The target is a CENP-V/GFA domain-containing protein from Pseudomonadota: MAITGGCLCGAVRFAIEAEAPIGVRQCWCRVCQRLGAGSGTVNAIFASEAVTVSGPLTDYVSTADSGSVMHRRFCARCGTPVFSEAEPRPHQIVVRAGTLDDPELAPPGAVIWTKSAPSWACFDPSLPLIEGQAPPAAS

The starting binder is an antibody Fv, numbered sequentially along each chain: VH: QVQLVQSGAEVKKPGSSVKVSCKASGGTFYNYYIHWVRQAPGQGLEWIGRIAIDDGPTNYNQKFKGRATITADKSTSTAYMELSSLRSEDTAVYYCARGKGSWSTRLLYWGQGTLVTVSS VL: QIQLTQSPSSLSASVGDRVTITCSASSSIDVLYWYQQKPGKAPKAWIYYTNKLESGVPSRFSGSGSGTDYTLTISSLQPEDFATYYCQQTDSLPLTFGGGTKVEIK

This is the structural model for those sequences.
């Protein structure tokens, strides 16, 4: 069974040869707040080699506060953020949970960077709350 | 079935440049990385860099930054690796390789290799 | 960058022998890959995700390890196993390979 998804306009489509994400985190860092229109991003981690993608992507390359070079890929036509890749971890790729055809496949297991969240943010109190960066997900 | 076919062997003088091509065929229409790996005679494997075939971002091994240029033409599914300021130690077989998925770093499919000989 | 150290660099063994090749990473990695290469040929993907055999790889091959220490084992060496074996990490760019282990049949 493959996990599938795509961008808002349908020009970017992907399939993932996996039953579930390696891990899922909701991130409230300021970058993720900008990408997620205020509410951060829910980031589902998969093995990079499991993902196939078609359609027009644009890559925004930047350096995170940690010094890691980040690739943030979005649909070149409609702007939907789809993927994130960290150069220090090329064997893993982040898929924005909102792009999954079935978003129930990516329930968050933790909330990270809570120290950057605005006072109006609302978190699931049953989840681990991590003030900063979470440890890398195990494959 | 995915196939990677590379350009033929090259003999170059020190100080010149070489451009090796790698044409991908078979498989489905989607984005993928093409990786470049070289192997000097009697030596091991050395990763040069990668490119997403649709003119996406490149990454280079720091050892080759400033001398290697990796490009792609997605309309022909062809990647290119150009190495400038050649020295005798650049004599090697140059391989292109790709994985199964778009973002793979496991090198499942390999080209036949292109021997580049640098001699006076 | 993550350095991979393979040991031994070469070995000679008889048909039927158990052969073990080690690969040590300079820092902890999640998974390791192995490639087999015969003279004049491109490398072939051989073992992925540390311990999974690529299609067509004989069951006498196995892989194991975690953290920084990984092994490839051939339980009963056969004449067709003459080759050089390389480990590869994918946890960090640049991708790096071990220096290789040349296996020779006595």
């Amino acid at each position: 069974m493959a996990i599938t998804g795509g961008c808002l306009c349908g020009a970017v489509r992907f399939a993932i040869e996996a039953e579930a994400p390696i891990g899922v985190r909701q991130c409230w860092c300021r970058v993720c707040q900008r990408l997620g229109a205020g509410s951060g991003t829910v980031n589902a981690i998969f093995a990079s080699e499991a993902v196939t993608v078609s359609g027009p992507l644009t890559d925004y390359v930047s350096t995170a506060d940690s010094g890691s070079v980040m690739h943030r890929r979005f649909c070149a036509r409609c702007g939907t953020p789809v993927f994130s890749e960290a150069e220090p971890r090329p064997h893993q790729i982040v898929v924005r949970a909102g792009t999954l055809d079935d978003p129930e496949l990516a329930p968050p297991g933790a909330v990270i960077w809570t120290k950057s969240a605005p006072s109006w943010a609302c978190f699931d109190p049953s989840l681990p709350l991590i003030e900063g960066q979470a440890p890398p997900a195990a494959s | 079935q995915v196939q990677l076919v590379q350009s033929g062997a090259e003999v170059k003088k020190p100080g010149s440049s070489v451009k090796v091509s790698c044409k991908a065929s078979g498989g489905t229409f989607y984005n993928y990385y093409i990786h470049w790996v070289r192997q000097a005679p009697g030596q091991g494997l050395e990763w040069i860099g990668r490119i997403a075939i649709d003119d996406g971002p490149t990454n280079y091994n720091q050892k080759f930054k400033g001398r290697a240029t990796i490009t792609a033409d997605k309309s022909t599914s062809t990647a290119y690796m150009e190495l400038s300021s050649l020295r005798s130690e650049d004599t090697a077989v140059y391989y292109c390789a790709r994985g199964k998925g778009s973002w793979s770093t496991r090198l499942l499919y390999w080209g036949q290799g292109t021997l580049v000989t640098v001699s006076s | 960058q993550i350095q991979l150290t393979q040991s031994p660099s070469s070995l000679s063994a008889s048909v039927g022998d158990r052969v073990t090749i080690t690969c040590s990473a300079s820092s902890s990695i999640d998974v390791l890959y192995w490639y087999q290469q015969k003279p004049g040929k491109a490398p072939k993907a051989w073992i992925y995700y540390t311990n999974k055999l690529e299609s067509g790889v004989p069951s006498r091959f196995s892989g194991s390890g975690s953290g920084t220490d990984y092994t490839l084992t051939i339980s009963s060496l056969q004449p067709e196993d003459f080759a050089t074996y390389y480990c590869q990490q994918t946890d960090s760019l640049p991708l790096t390979f071990g220096g290789g282990t040349k296996v020779e049949i006595k």

The site lies across several target strands and adjoining loops. It includes the nonpolar V51, V53, L57, F83 and I93, the acidic E49, D59, E85 and E87, and the basic R73. All structures and binding effects described here come from computation, not experiment.

## Variant 1

The mutations are S to K at heavy-chain position 104, which rests against target E49, and L to K at light-chain position 93, which touches target E87 and P90. The variant is predicted to fall far short of the starting design. No reliable complex emerges, so neither lysine can be singled out.

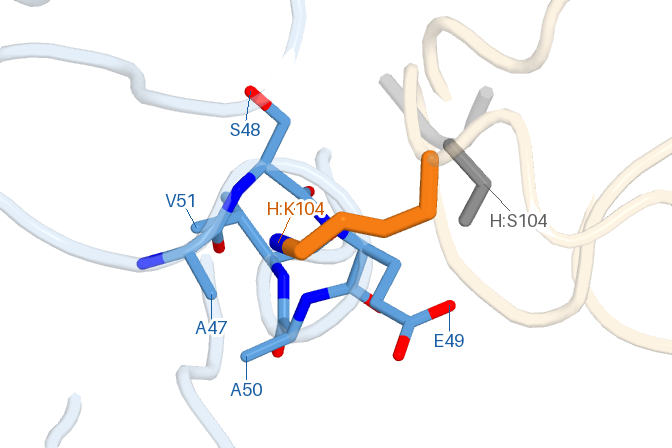
Heavy-chain S to K at position 104, overlaid on the earlier pose near target E49, with the old side chain gray, the new orange and the target blue. These views use one predicted model apiece and draw its polar contacts as dashes; the discussion ignores those that don't recur across predictions.

## Variant 2

The heavy chain takes S to M at position 102 and W to V at position 103. S102 hydrogen-bonds to the backbone of target V51 and V53, while W103 lies among the site's nonpolar residues. The predicted call is far worse. The binding geometry becomes uncertain; valine may underfill the tryptophan's space, or methionine may crowd the strand.

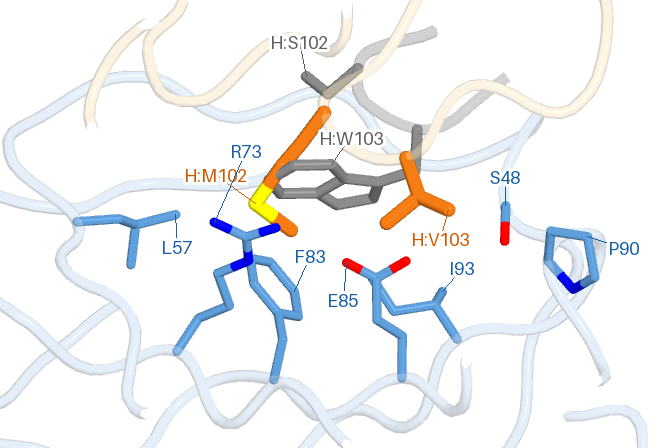
Heavy-chain S to M at position 102 and W to V at position 103, with target L57, F83 and I93.

## Variant 3

R to S at heavy-chain position 106 replaces a salt-bridge partner of target E49. Following this mutation, predicted binding is greatly enhanced, and the serine is carried forward. Heavy-chain S106 and S104 both form hydrogen bonds to E49, while light-chain Y49 loses its own. The carboxylate probably fits better among small hydroxyl groups than beside a bulky arginine.

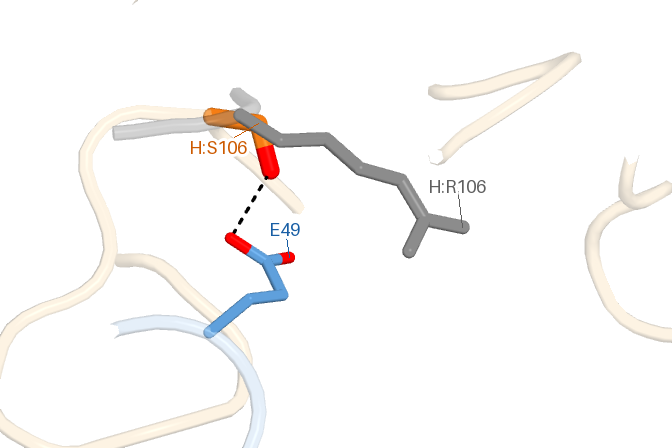
Heavy-chain R to S at position 106, with target E49.

## Variant 4

G to R at heavy-chain position 101 alters a residue that only grazes target E49, V51 and T52. In the model, this variant greatly underperforms the best design so far. It finds no dependable placement, suggesting that the loop needs glycine's small size or backbone freedom.

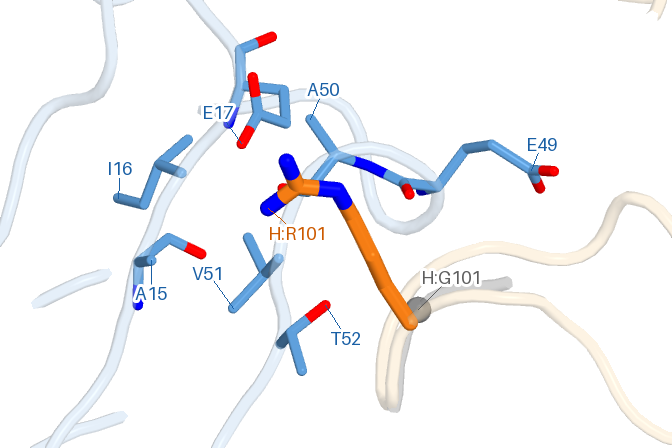
Heavy-chain G to R at position 101, overlaid on the earlier pose near target E17, E49 and T52.

## Variant 5

The heavy-chain mutations are D to N at position 54, which brushes target G55 and L57, and P to Y at position 57, which meets target V61 and H71. The computed verdict is far better, and both are kept. Y57 retains those contacts and adds packing and a hydrogen bond with target E87. N54 makes little contact but removes a negative charge facing an acidic site, so either change may contribute.

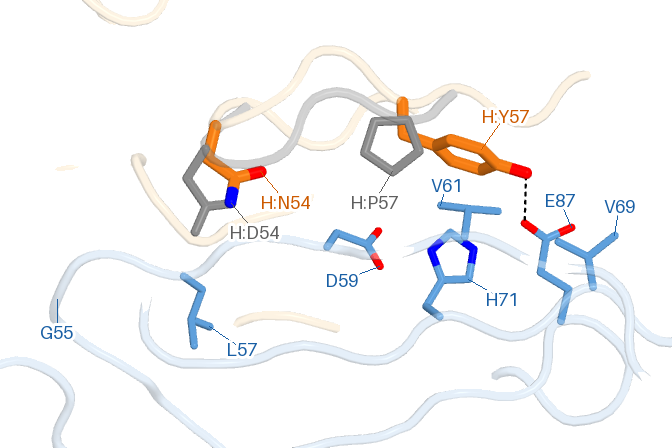
Heavy-chain D to N at position 54 and P to Y at position 57, with target L57, V61, H71 and E87.

## Variant 6

The heavy chain takes N to Y at position 31 and G to L at position 101. N31 hydrogen-bonds to the backbone of target V53 and G55; G101 skims the surface. With these mutations, expected binding is sharply reduced. No trustworthy structure results, but as with arginine, a side chain at 101 is the likely obstacle.

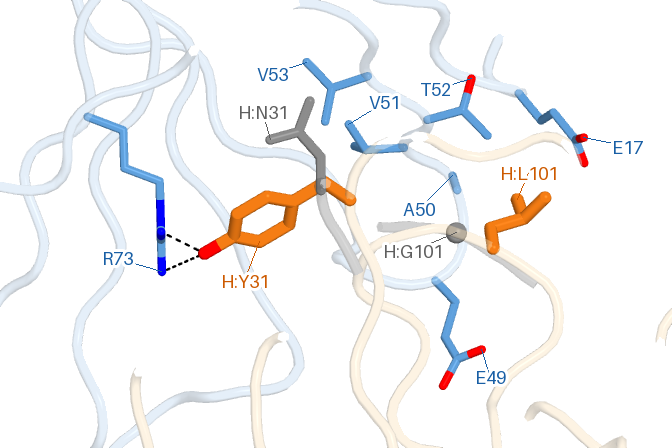
Heavy-chain N to Y at position 31 and G to L at position 101, with target E49 through V53.

## Variant 7

The heavy-chain mutations are A to D at position 52, which has no lasting contact, and D to S at position 55, which sits near the like-charged target D59. The variant is predicted to outperform the best design so far and replaces it. D52 forms a salt bridge with target R73, although it too lies near D59. Moving the carboxylate plausibly helps by giving it a positive partner to offset the repulsion.

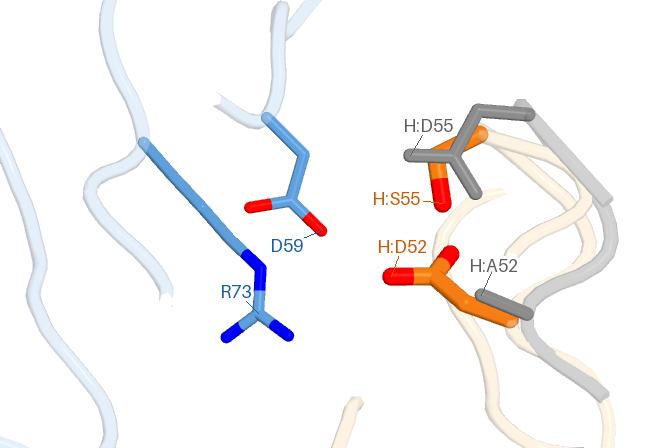
Heavy-chain A to D at position 52 and D to S at position 55, with target D59 and R73.

## Variant 8

W to F at heavy-chain position 103, on the nonpolar patch, accompanies L to M at light-chain position 93, against target P90. The predicted call is little difference, and neither is kept. F103 reaches most of the tryptophan's partners, suggesting that a smaller aromatic ring can serve. M93 touches target E87 and P90.

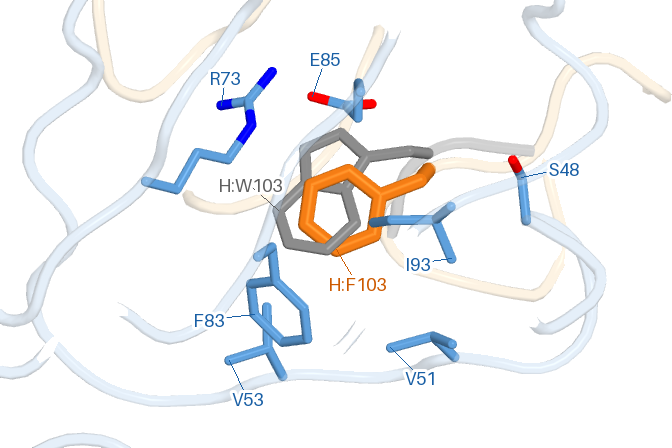
Heavy-chain W to F at position 103, with target V51, V53, F83 and I93.

## Variant 9

The heavy chain takes Y to M at position 33, which hydrogen-bonds to target R73 and E85, and S to F at position 55, which scarcely reaches target D59. Modelled binding is reduced. F55 lies against target L57 through D59 and R73, but M33 makes no stable contact and heavy-chain D52 loses its salt bridge. Added packing apparently cannot repay the lost polar bonds.

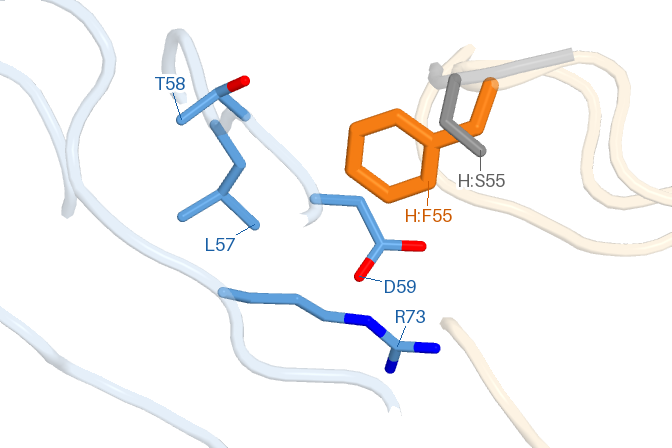
Heavy-chain S to F at position 55, with target L57, T58, D59 and R73.

## Variant 10

N to Y at heavy-chain position 31 now comes alone; the asparagine touches target V53 and bonds to the G55 backbone. The variant is predicted to perform much like the best design so far, which stands. Y31 preserves both interactions and adds contact with target S54. This tolerance points to the leucine as the trouble in variant 6.

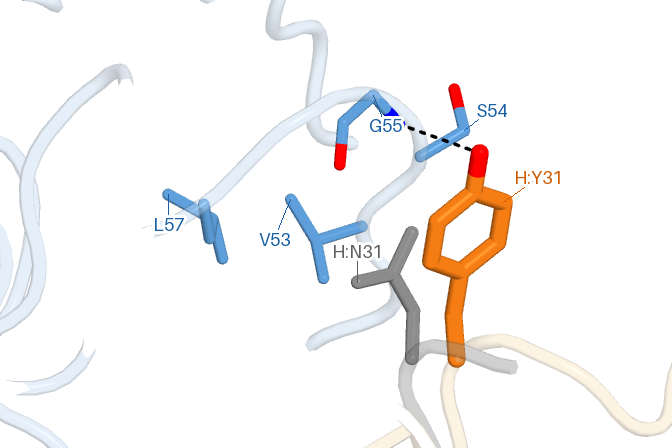
Heavy-chain N to Y at position 31, with target V53, S54 and G55.

## Variant 11

S to L at heavy-chain position 102 changes the residue bonded to the backbone of target V51 and V53. The computed verdict is far worse. L102 loses both bonds and meets target R73 instead, while heavy-chain Y33 loses its bonds to R73 and E85. The larger side chain probably pushes the loop off the strand.

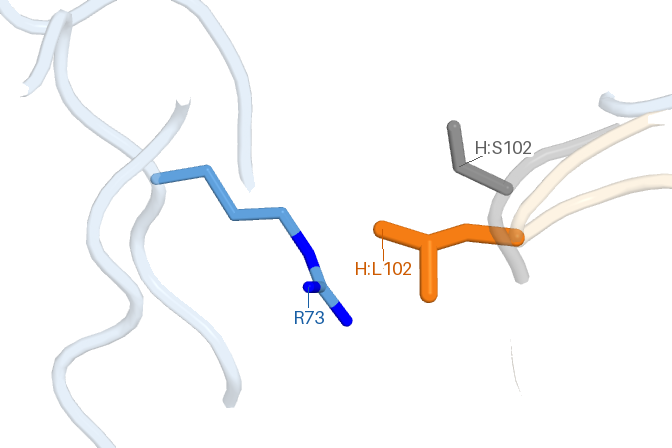
Heavy-chain S to L at position 102 near target R73, with the old binder overlaid on the new pose.

## Variant 12

The heavy-chain mutations are N to I at position 31, beside target V53 and G55, and W to S at position 103, on the nonpolar patch. Following them, predicted binding drops steeply. I31 holds no contact and S103 makes only glancing ones. Leaving the patch uncovered is a likely cause, though the two effects are not separated.

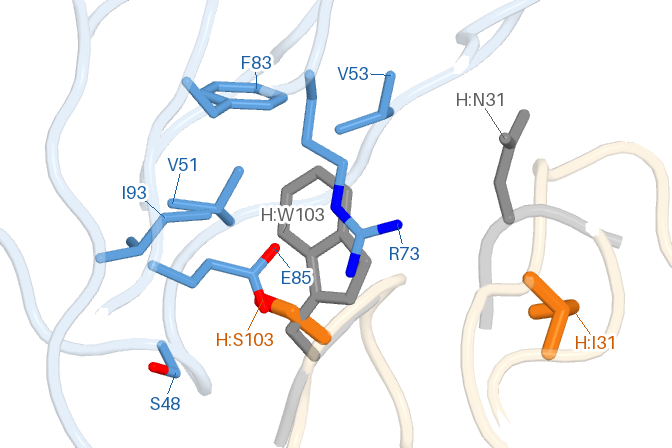
Heavy-chain N to I at position 31 and W to S at position 103, with target V51, V53, F83 and I93.

## Variant 13

R to N at heavy-chain position 50, salt-bridged to target E85, joins D to F at light-chain position 30, hydrogen-bonded to target H91. The variant is expected to trail the best design so far by a wide margin. Both interactions disappear, and F30 lies against target A138 and S139. Variant 8 also loses the E85 bridge without evident cost, so the H91 contact may matter more.

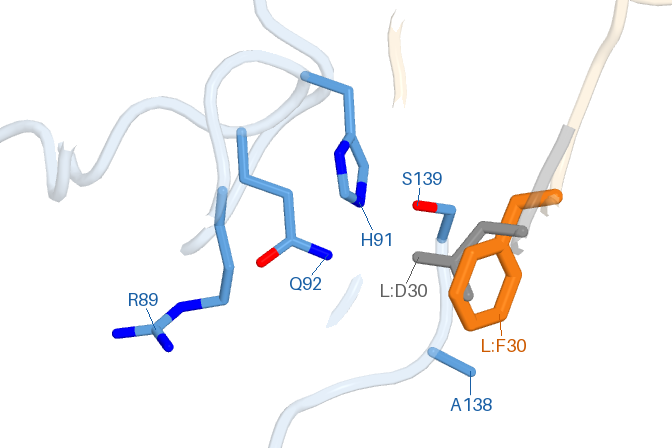
Light-chain D to F at position 30, with target H91, A138 and S139.

## Variant 14

The heavy chain takes Y to T at position 32, which brushes target T52, and S to L at position 104, against target E49. The predicted call is far worse. L104 touches target S48 and E49, T32 has no lasting contact, and heavy-chain Y57 loses its bond to target E87. As may happen with lysine, bulk at 104 could shift the interface.

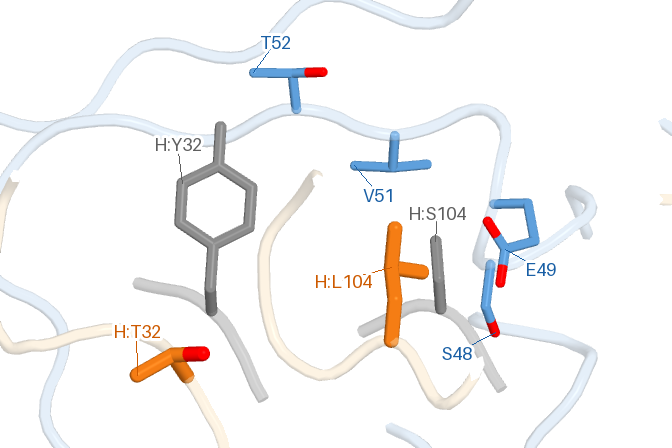
Heavy-chain Y to T at position 32 and S to L at position 104, with target S48, E49 and T52.

## Variant 15

The mutations are R to K at heavy-chain position 50, paired with target E85, and L to F at light-chain position 93, against target P90. Modelled binding is essentially unaltered, and neither is retained. F93 maintains the P90 contact, while K50 loses the salt bridge, which again appears dispensable.

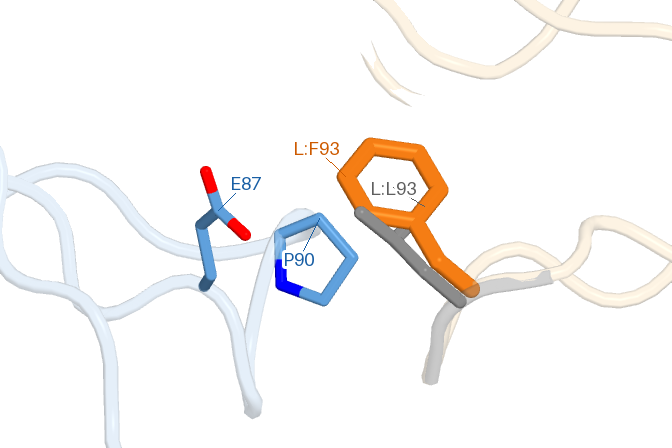
Light-chain L to F at position 93, with target E87 and P90.

## Variant 16

The heavy chain takes N to F at position 31, beside target V53 and G55, and S to D at position 106, hydrogen-bonded to target E49. The variant is predicted to underperform the best design so far. F31 makes no stable contact, and D106 places a negative charge beside E49. Repulsion probably contributes, as may the contacts lost at 31.

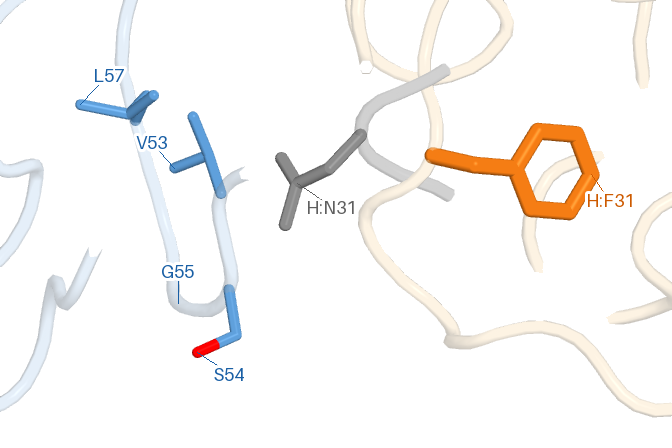
Heavy-chain N to F at position 31, with target V53, S54 and G55.

## The design and its site

The best design overall is variant 7, predicted to bind far better than the start: VH: QVQLVQSGAEVKKPGSSVKVSCKASGGTFYNYYIHWVRQAPGQGLEWIGRIDINSGYTNYNQKFKGRATITADKSTSTAYMELSSLRSEDTAVYYCARGKGSWSTSLLYWGQGTLVTVSS VL: QIQLTQSPSSLSASVGDRVTITCSASSSIDVLYWYQQKPGKAPKAWIYYTNKLESGVPSRFSGSGSGTDYTLTISSLQPEDFATYYCQQTDSLPLTFGGGTKVEIK

Its mutations are all in the heavy chain: A to D at position 52, D to N at 54, D to S at 55, P to Y at 57 and R to S at 106.

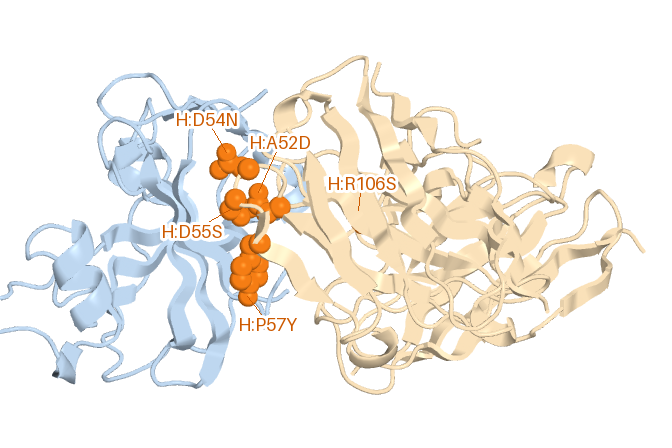
The final complex, with the target pale blue, the binder pale orange and the mutated side chains as orange spheres.

The predictions favor an aromatic ring at heavy-chain position 103, covering target V51, V53, F83 and I93. Around it they favor small heavy-chain residues: G101, S102 to pair with the target strand, and S104 and S106 beside target E49. Further support appears to come from heavy-chain Y33 bonding to target R73 and E85, heavy-chain D52 pairing with R73, heavy-chain Y57 reaching target E87, and light-chain D30 holding target H91. Light-chain position 93 seems to accept several nonpolar side chains against target P90.

They weigh against bulky side chains at heavy-chain positions 101, 102 and 104, small ones at 103, and unpaired carboxylates near target E49 or D59.